Side-chain swaps in a nanobody against 4a-hydroxytetrahydrobiopterin dehydratase

The target is 4a-hydroxytetrahydrobiopterin dehydratase from Pseudomonadota: MNVAKLPDGWESRGKPPTLFRRFVFGRYNETRDFLDALAALTDEAGLHPQNINFASTYVNITLDANDSGELGEAELSLATRINQLYLKKSD

The starting nanobody, numbered sequentially along its chain: EVQLVESGGGLVQPGRSLTLSCAASGFTVSTFFMGWYRQAPGKQRELVAAIYRKFIQYADSVKGRFTISRDNAKNSIYLQMNSLRPEDTALYYCAATDFDRAKIYWGQGTQVTVSS

Modelled complex:
């Protein structure tokens, strides 16, 4: 069991482990701006979340373990960078 | 002036396939949250599939059987429905979310009937 610090707001689930976070927005265009920024971020990082559930006011993101079955530095870094997209919007 | 026109519905036997099409006008599908929804008699309308940018999602009940796609040149979205089941019987709607107006536009719907 990995009890190391997870990025804020993310939960670890399952075997192999996954990271999950739900992001909520007060306005539709905030959701769009987040999704647009997310697309650019994942293209730059070359790492794409396994599952993105989205609607007009929320985005649920699941990051799967890497090919070795672990949540590695790339996945944890991506989760942290995704958090920064959300913090910018809230300002 | 926004219009969404669905087509491709019909009566099919279980296990067969259908492709639904949604032609859009008055906006560019590549910039909108586009989705397919369905409503069976006596049930609430439910999301089937959605697409925005490179992001795609499916309802759990259709994963692995249905595929949403977008053709920007034809300003259209599609729903490929494979391995159809009687529970897929519903009126299928194309929908587009206008993020700036906080509004969802709906097509007229196209009926899919899967008869055992």

Every structure here is predicted, and every verdict on binding is computed from those structures rather than measured.

1. The binder's Phe55, in CDR2, rests against target Leu35, Leu38, Ala39, Ile52 and Phe54. Does F55L improve binding, or is it a liability? Prediction: It's a liability. The mutant cannot be placed reliably on the target. Leucine is probably too small for this hydrophobic patch between helix and strand, and the starting sequence remains the working design.

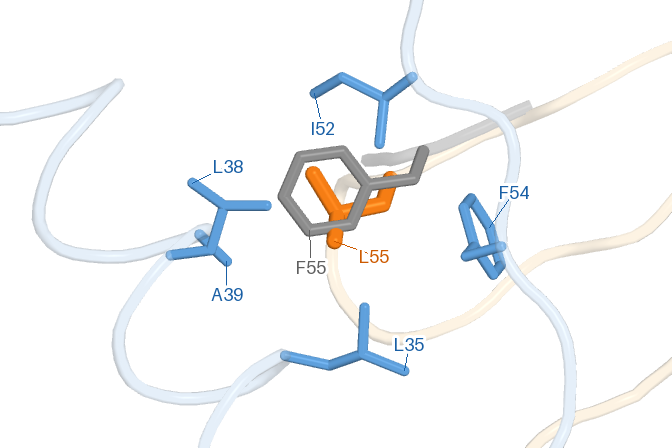
F55L, with the old side chain gray, the new one orange, and target Leu35, Leu38, Ala39, Ile52 and Phe54 blue. Each close-up shows one of several predicted models, with close polar atoms joined by dashes; the description keeps to bonds found in a majority of the models.

2. In CDR3, the binder's Thr97 leans on target Tyr28. With T97V, is binding tightened or loosened? Prediction: Seemingly neither. Valine keeps that contact, though binder Tyr52 stops packing against target Asp36. The two side chains are similar in size and shape, which may explain the tie. Thr97 stays.

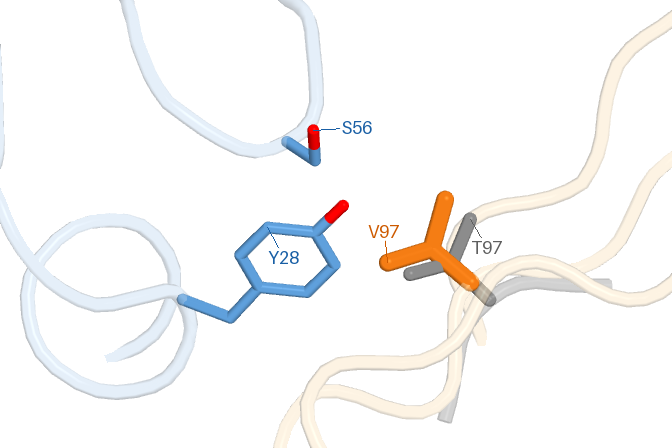
T97V beside target Tyr28 and Ser56.

3. The binder's Gln57 lies against target Asn53 and Phe54, hydrogen-bonding to the latter's backbone. Does Q57F weaken or strengthen binding? Prediction: It weakens it greatly. No dependable bound arrangement emerges. A phenyl ring cannot supply the hydrogen bond to the target's strand, a likely reason for the loss.

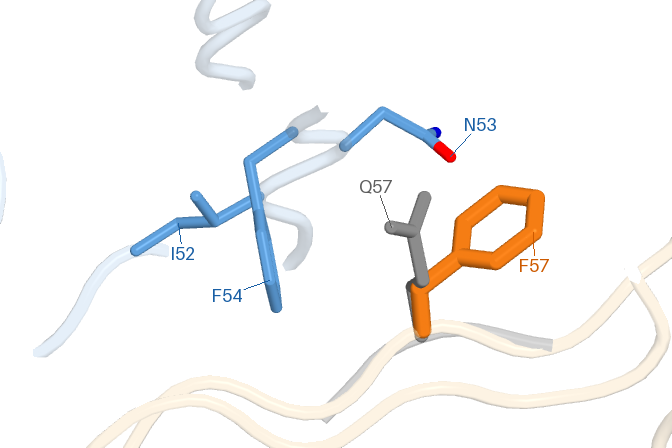
Q57F laid onto the earlier design's pose, with target Ile52, Asn53 and Phe54.

4. The binder's Phe99, in CDR3, contacts Tyr28 and Arg32 on the target's helix. Is F99D an improvement or a liability? Prediction: It improves binding. Asp99 still touches Tyr28, and binder Phe33 gains target Tyr28, Thr31 and Leu35. Binder Asp100 gives up its salt bridge to Arg32, and binder Ala102 its packing with Tyr28. Removing the bulky ring may let CDR1 settle closer to the helix. F99D enters the working design.

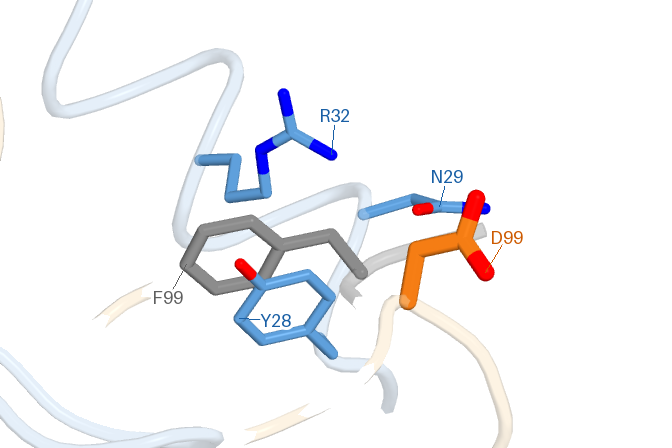
F99D beside target Tyr28, Asn29 and Arg32.

5. The binder's Phe33, in CDR1, now meets target Tyr28, Thr31, Arg32, Leu35, Phe54, Ala55 and Ser56. With F33I, is binding tightened or loosened? Prediction: Loosened, by the look of it. Ile33 makes a backbone hydrogen bond to Tyr28, but its packing shrinks to Tyr28 and Phe54. The smaller side chain apparently fills less of the site, and Phe33 stays.

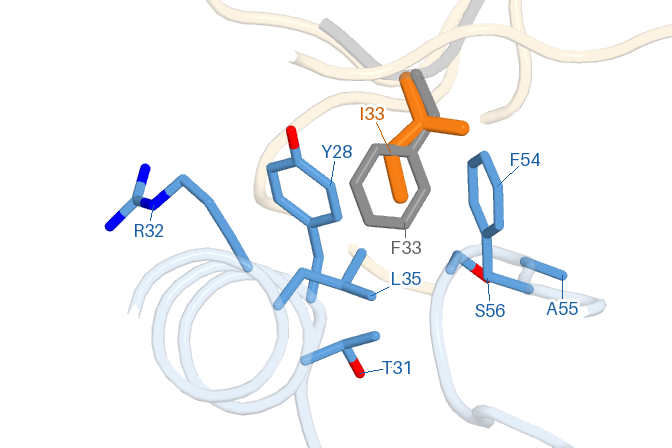
F33I among target Tyr28, Thr31, Arg32, Leu35 and Phe54.

6. Binder Phe33 spans the target's helix and strand, while binder Ala102 only grazes target Tyr28 and Ser56. Does F33I+A102E weaken or strengthen binding? Prediction: It weakens it sharply. The mutant has no trustworthy placement from which to read contacts. F33I alone costs less, so the glutamate may add a penalty in this setting.

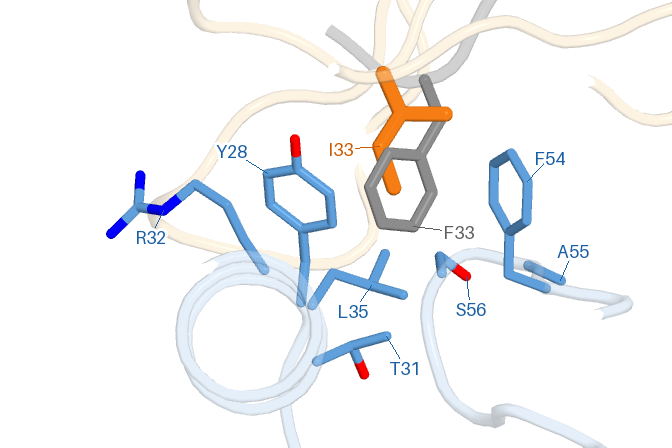
The F33I swap of this pair, with target Tyr28, Leu35, Phe54 and Ala55.

7. The binder's Asp98 makes only glancing contact with target Tyr28. Does D98R improve binding, or is it a liability? Prediction: It improves binding by a wide margin. Arg98 hardly touches Tyr28 either. Elsewhere, binder Phe32 gains target Tyr28 and Arg32, binder Asp100 reaches target Arg27, and binder Asp99 eases off Tyr28. The arginine's own contacts don't explain the gain; reversing a charge in a run of aspartates may reshape the loop. D98R is carried forward.

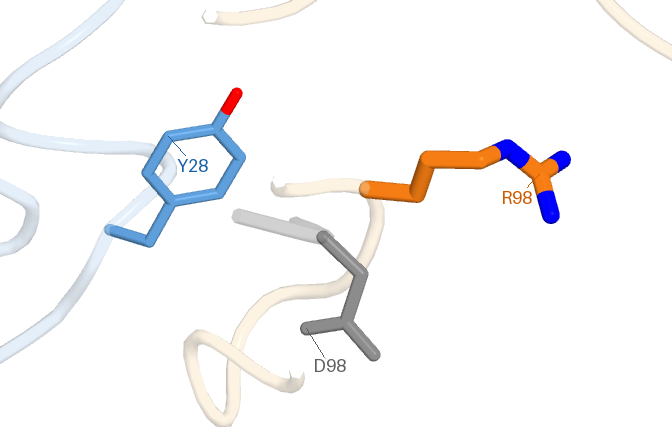
D98R near target Tyr28.

8. Binder Asp99 now just brushes target Tyr28. With D99S, is binding tightened or loosened? Prediction: Loosened, it appears. Serine brushes Tyr28 in the same way, but binder Phe32 loses target Arg32. Aspartate may help indirectly, through loop shape or its negative charge near the target's arginines.

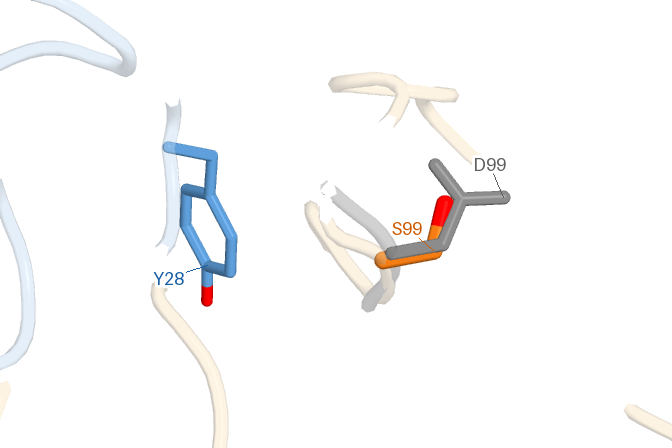
D99S near target Tyr28.

9. The working design still has Asp99, at the fringe of target Tyr28. Does D99F weaken or strengthen binding? Prediction: It weakens it severely. The mutant finds no convincing position on the target. As mutant 4 suggests, a large ring here may keep the neighbouring loops from seating.

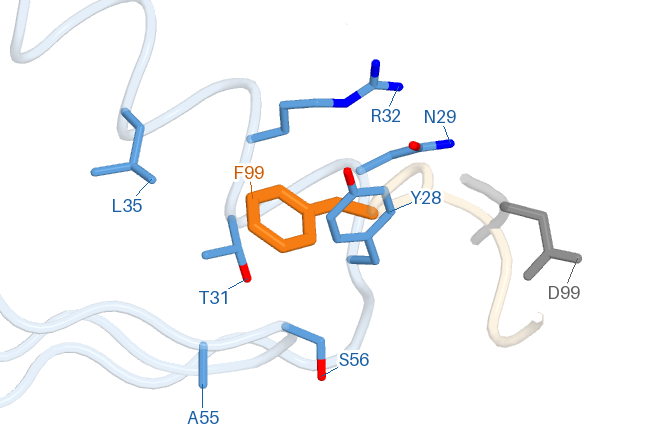
D99F laid onto the earlier design's pose, with target Tyr28, Asn29, Thr31 and Arg32.

10. Binder Arg53 forms a salt bridge with target Asp36, and binder Thr97 holds target Tyr28 through packing and a backbone hydrogen bond. Is R53S+T97I an improvement or a liability? Prediction: It improves binding. Ser53 loses the bridge and only skims target Ala39. Ile97 keeps the Tyr28 contacts and reaches target Ser56, as does binder Phe33. The added packing may be responsible, but this pair alone cannot assign credit. Both swaps join the working design.

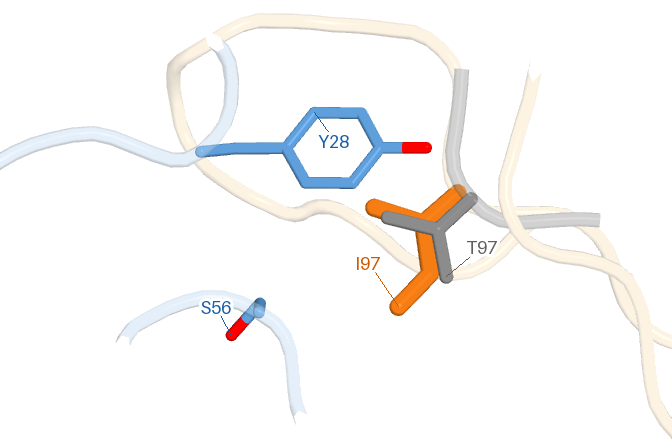
The T97I swap of this pair, with target Tyr28 and Ser56.

11. In this new background, binder Asp99 still scarcely meets target Tyr28. With D99F, is binding tightened or loosened? Prediction: Much loosened, by the look of it. Phe99 presses against target Tyr28 and Arg32, while binder Phe32 loses both and binder Thr31 loses its backbone hydrogen bond to Arg32. The ring seems to compete with CDR1 for the same surface, so its new contacts come at a price.

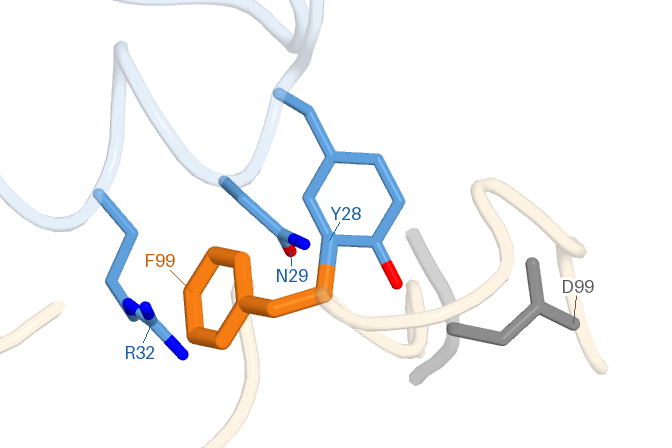
D99F with the old binder laid onto the new pose, beside target Tyr28, Asn29 and Arg32.

12. Binder Phe55 still sits among target Leu35, Leu38, Ala39, Ile52 and Phe54. Does F55D weaken or strengthen binding? Prediction: It weakens it drastically. The modelled complex is too uncertain to describe. Burying a charge among nonpolar side chains is generally costly, and since leucine also falls short, this patch probably needs both size and hydrophobicity.

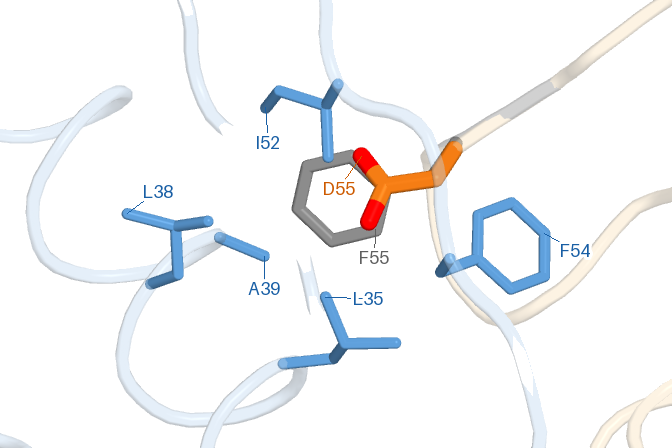
F55D laid onto the earlier design's pose, with target Leu35, Leu38, Ala39, Ile52 and Phe54.

13. Binder Ala102 lies at the rim, in faint contact with target Ser56. Does A102E improve binding, or is it a liability? Prediction: Neither; it's neutral. Glu102 has no lasting target contact and presumably faces solvent. Any penalty it brings in mutant 6 therefore seems to depend on the surrounding sequence. Ala102 stays.

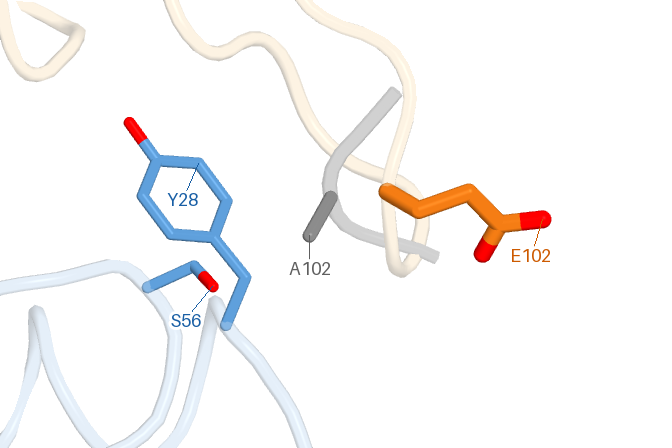
A102E near target Tyr28 and Ser56.

14. Binder Phe33 bridges the target's helix and strand. Binder Lys54 touches target Ala39, hydrogen-bonds to Thr42 and His48, and forms a salt bridge with Asp43. With F33I+K54I, is binding tightened or loosened? Prediction: Seemingly neither. Ile33 retains target Tyr28, Phe54 and Ala55, and Ile54 retains only Ala39. These thinner contacts don't explain the tie. K54I might offset a cost from F33I, or this background might tolerate F33I better. Neither swap is kept.

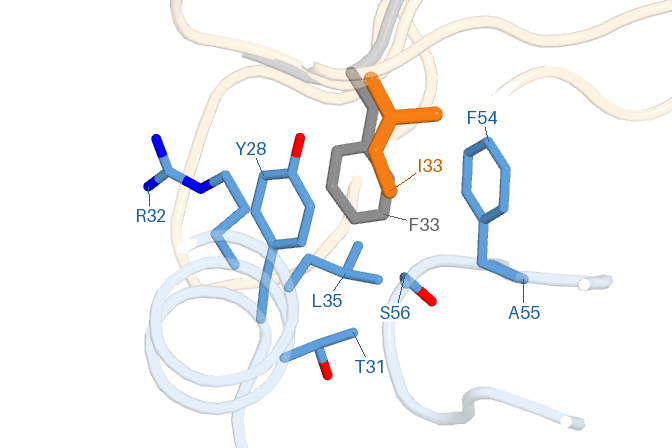
The F33I swap of this pair, with target Tyr28, Arg32, Leu35, Phe54 and Ala55.

15. Binder Ile97 lies against target Tyr28 and Ser56. Does I97T weaken or strengthen binding? Prediction: It weakens it. Threonine keeps the packing and backbone hydrogen bond with Tyr28 but loses Ser56, and binder Phe32 slips off target Arg32. This isolates a benefit of Ile97, introduced in mutant 10. Since valine only matches threonine, isoleucine's extra reach is the likely advantage.

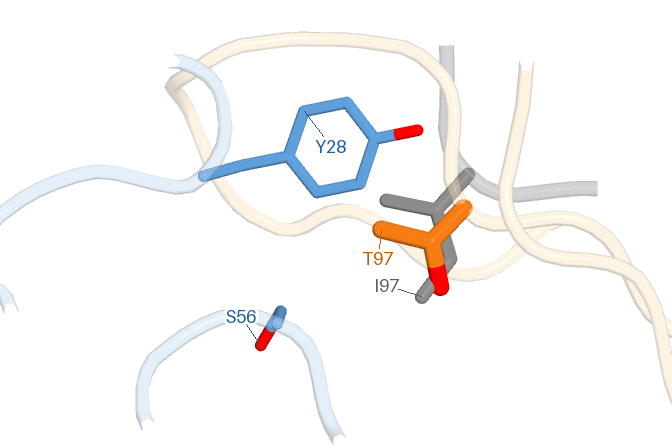
I97T beside target Tyr28 and Ser56.

16. Binder Asp100 forms a salt bridge with target Arg27 and hydrogen-bonds to target Asn29 and the backbone of Tyr28 and Asn29. Is D100Q an improvement or a liability? Prediction: Neither; it's neutral. Gln100 lies along Arg27 and hydrogen-bonds to it, giving up the rest. Such polar bonds may yield little net gain over bonds to water. Asp100 stays.

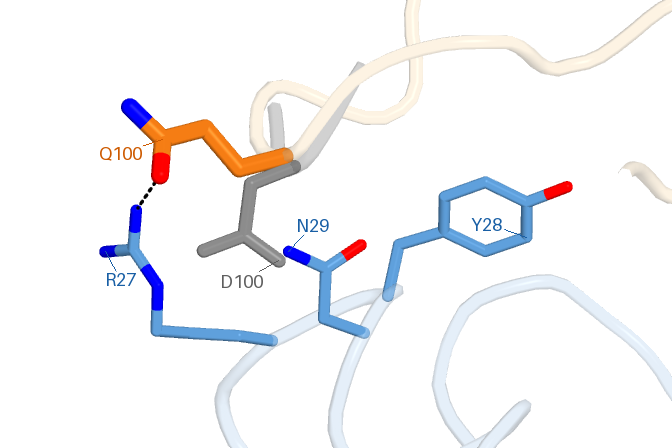
D100Q beside target Arg27, Tyr28 and Asn29.

17. Binder Arg98 and Asp99 each make only marginal contact with target Tyr28. With R98D+D99F, is binding tightened or loosened? Prediction: Greatly loosened, it seems. Asp98 remains marginal, while Phe99 takes up target Tyr28 and Arg32, and binder Thr31 and Phe32 lose their hold there. Some starting contacts return: binder Lys54 with the backbone of target Ala39, binder Asp100 with Arg32, and binder Ala102 with Tyr28. Displacement of CDR1 is again a plausible cause. D99F alone is already very costly, so the share of R98D is unclear.

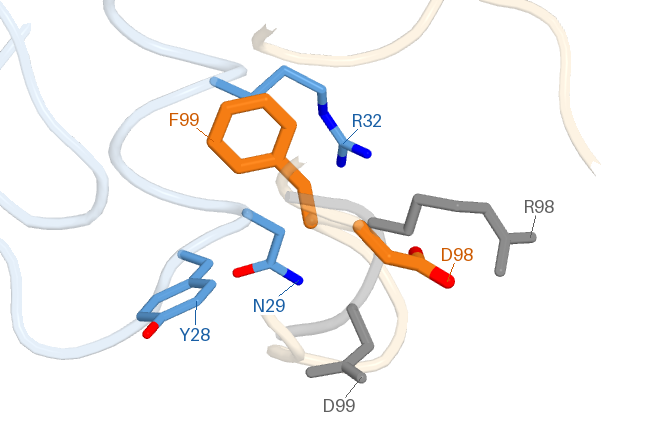
R98D+D99F beside target Tyr28, Asn29 and Arg32.

18. Binder Phe33 nestles among target Tyr28, Thr31, Arg32, Leu35, Phe54, Ala55 and Ser56. Does F33Y weaken or strengthen binding? Prediction: It weakens it heavily. Tyr33 keeps only Phe54, binder Phe32 loses Tyr28 and Arg32, and binder Ile97 loses its backbone hydrogen bond to Tyr28. The site probably has no room for the added hydroxyl, making tyrosine more disruptive than the smaller, nonpolar isoleucine.

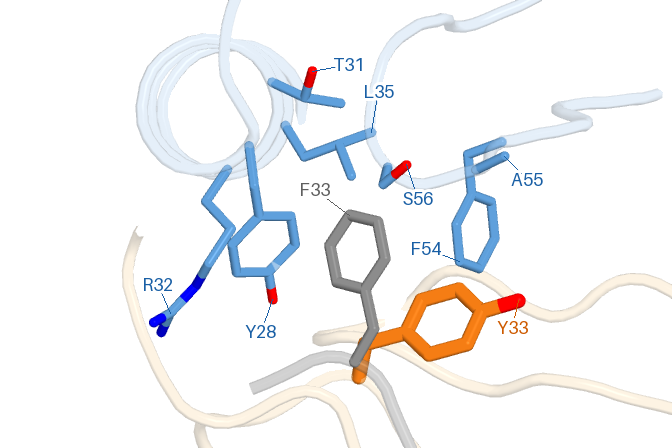
F33Y among target Tyr28, Thr31, Arg32, Leu35 and Phe54.

19. Binder Gln57 still contacts target Asn53 and Phe54, with its hydrogen bond to the strand's backbone. Does Q57F improve binding in this background, or is it a liability? Prediction: It's a serious liability. Phe57 touches only Asn53, and binder Phe32 loses target Tyr28 and Arg32. The glutamine's hydrogen bond may help align the whole nanobody, which would also account for mutant 3.

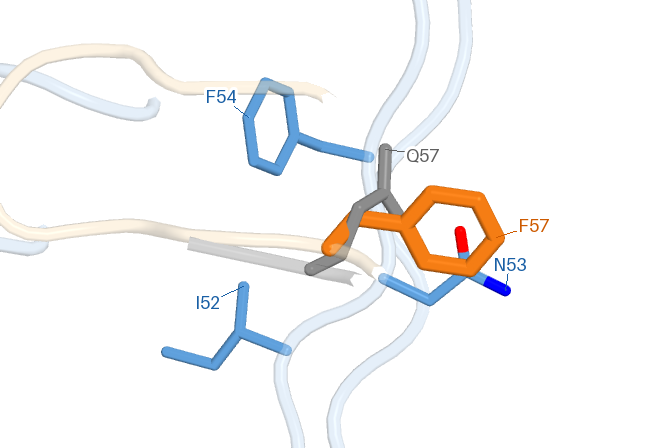
Q57F beside target Ile52, Asn53 and Phe54.

The best design overall is mutant 10, which carries R53S+T97I+D98R+F99D. Its interface is modelled with confidence, and it is predicted to bind far better than the start.

Its sequence: EVQLVESGGGLVQPGRSLTLSCAASGFTVSTFFMGWYRQAPGKQRELVAAIYSKFIQYADSVKGRFTISRDNAKNSIYLQMNSLRPEDTALYYCAAIRDDRAKIYWGQGTQVTVSS

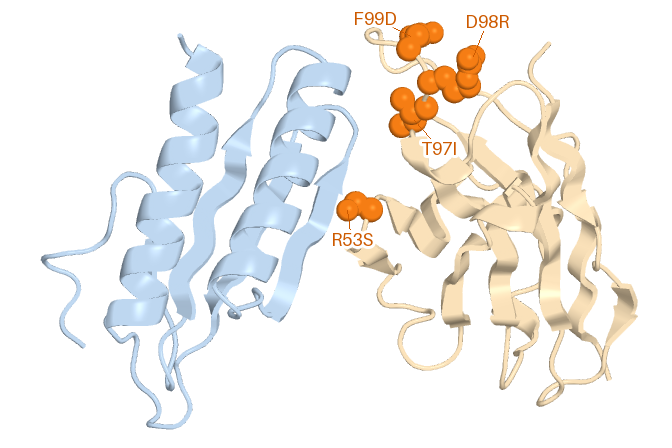
The whole final complex, with the target pale blue, the binder pale orange, and side chains that differ from the start as orange spheres.

What, then, does this target want from a binder? The predictions favor phenylalanine at binder positions 33 and 55, covering the hydrophobic surface around target Leu35 and Phe54, and glutamine at 57, bonded to the strand's backbone. In CDR3 they favor isoleucine at 97, reaching target Tyr28 and Ser56, along with arginine at 98 and aspartate at 99. Those last two hardly touch the target and seem to help by letting binder Thr31, Phe32 and Phe33 sit against the helix. Binder Ala50 and Tyr52 also line the modelled interface, but no swap tests them.

The predictions argue most strongly against phenylalanine at binder position 57 or 99, tyrosine at 33 and aspartate at 55, and also against leucine at 55 and serine at 99. They are more forgiving at binder positions 53, 54, 100 and 102, though swaps at the first two appear only in pairs, and tolerance at 102 may depend on context. On the whole, they favor well-fitted nonpolar packing and an unobstructed CDR1 over preserving every salt bridge.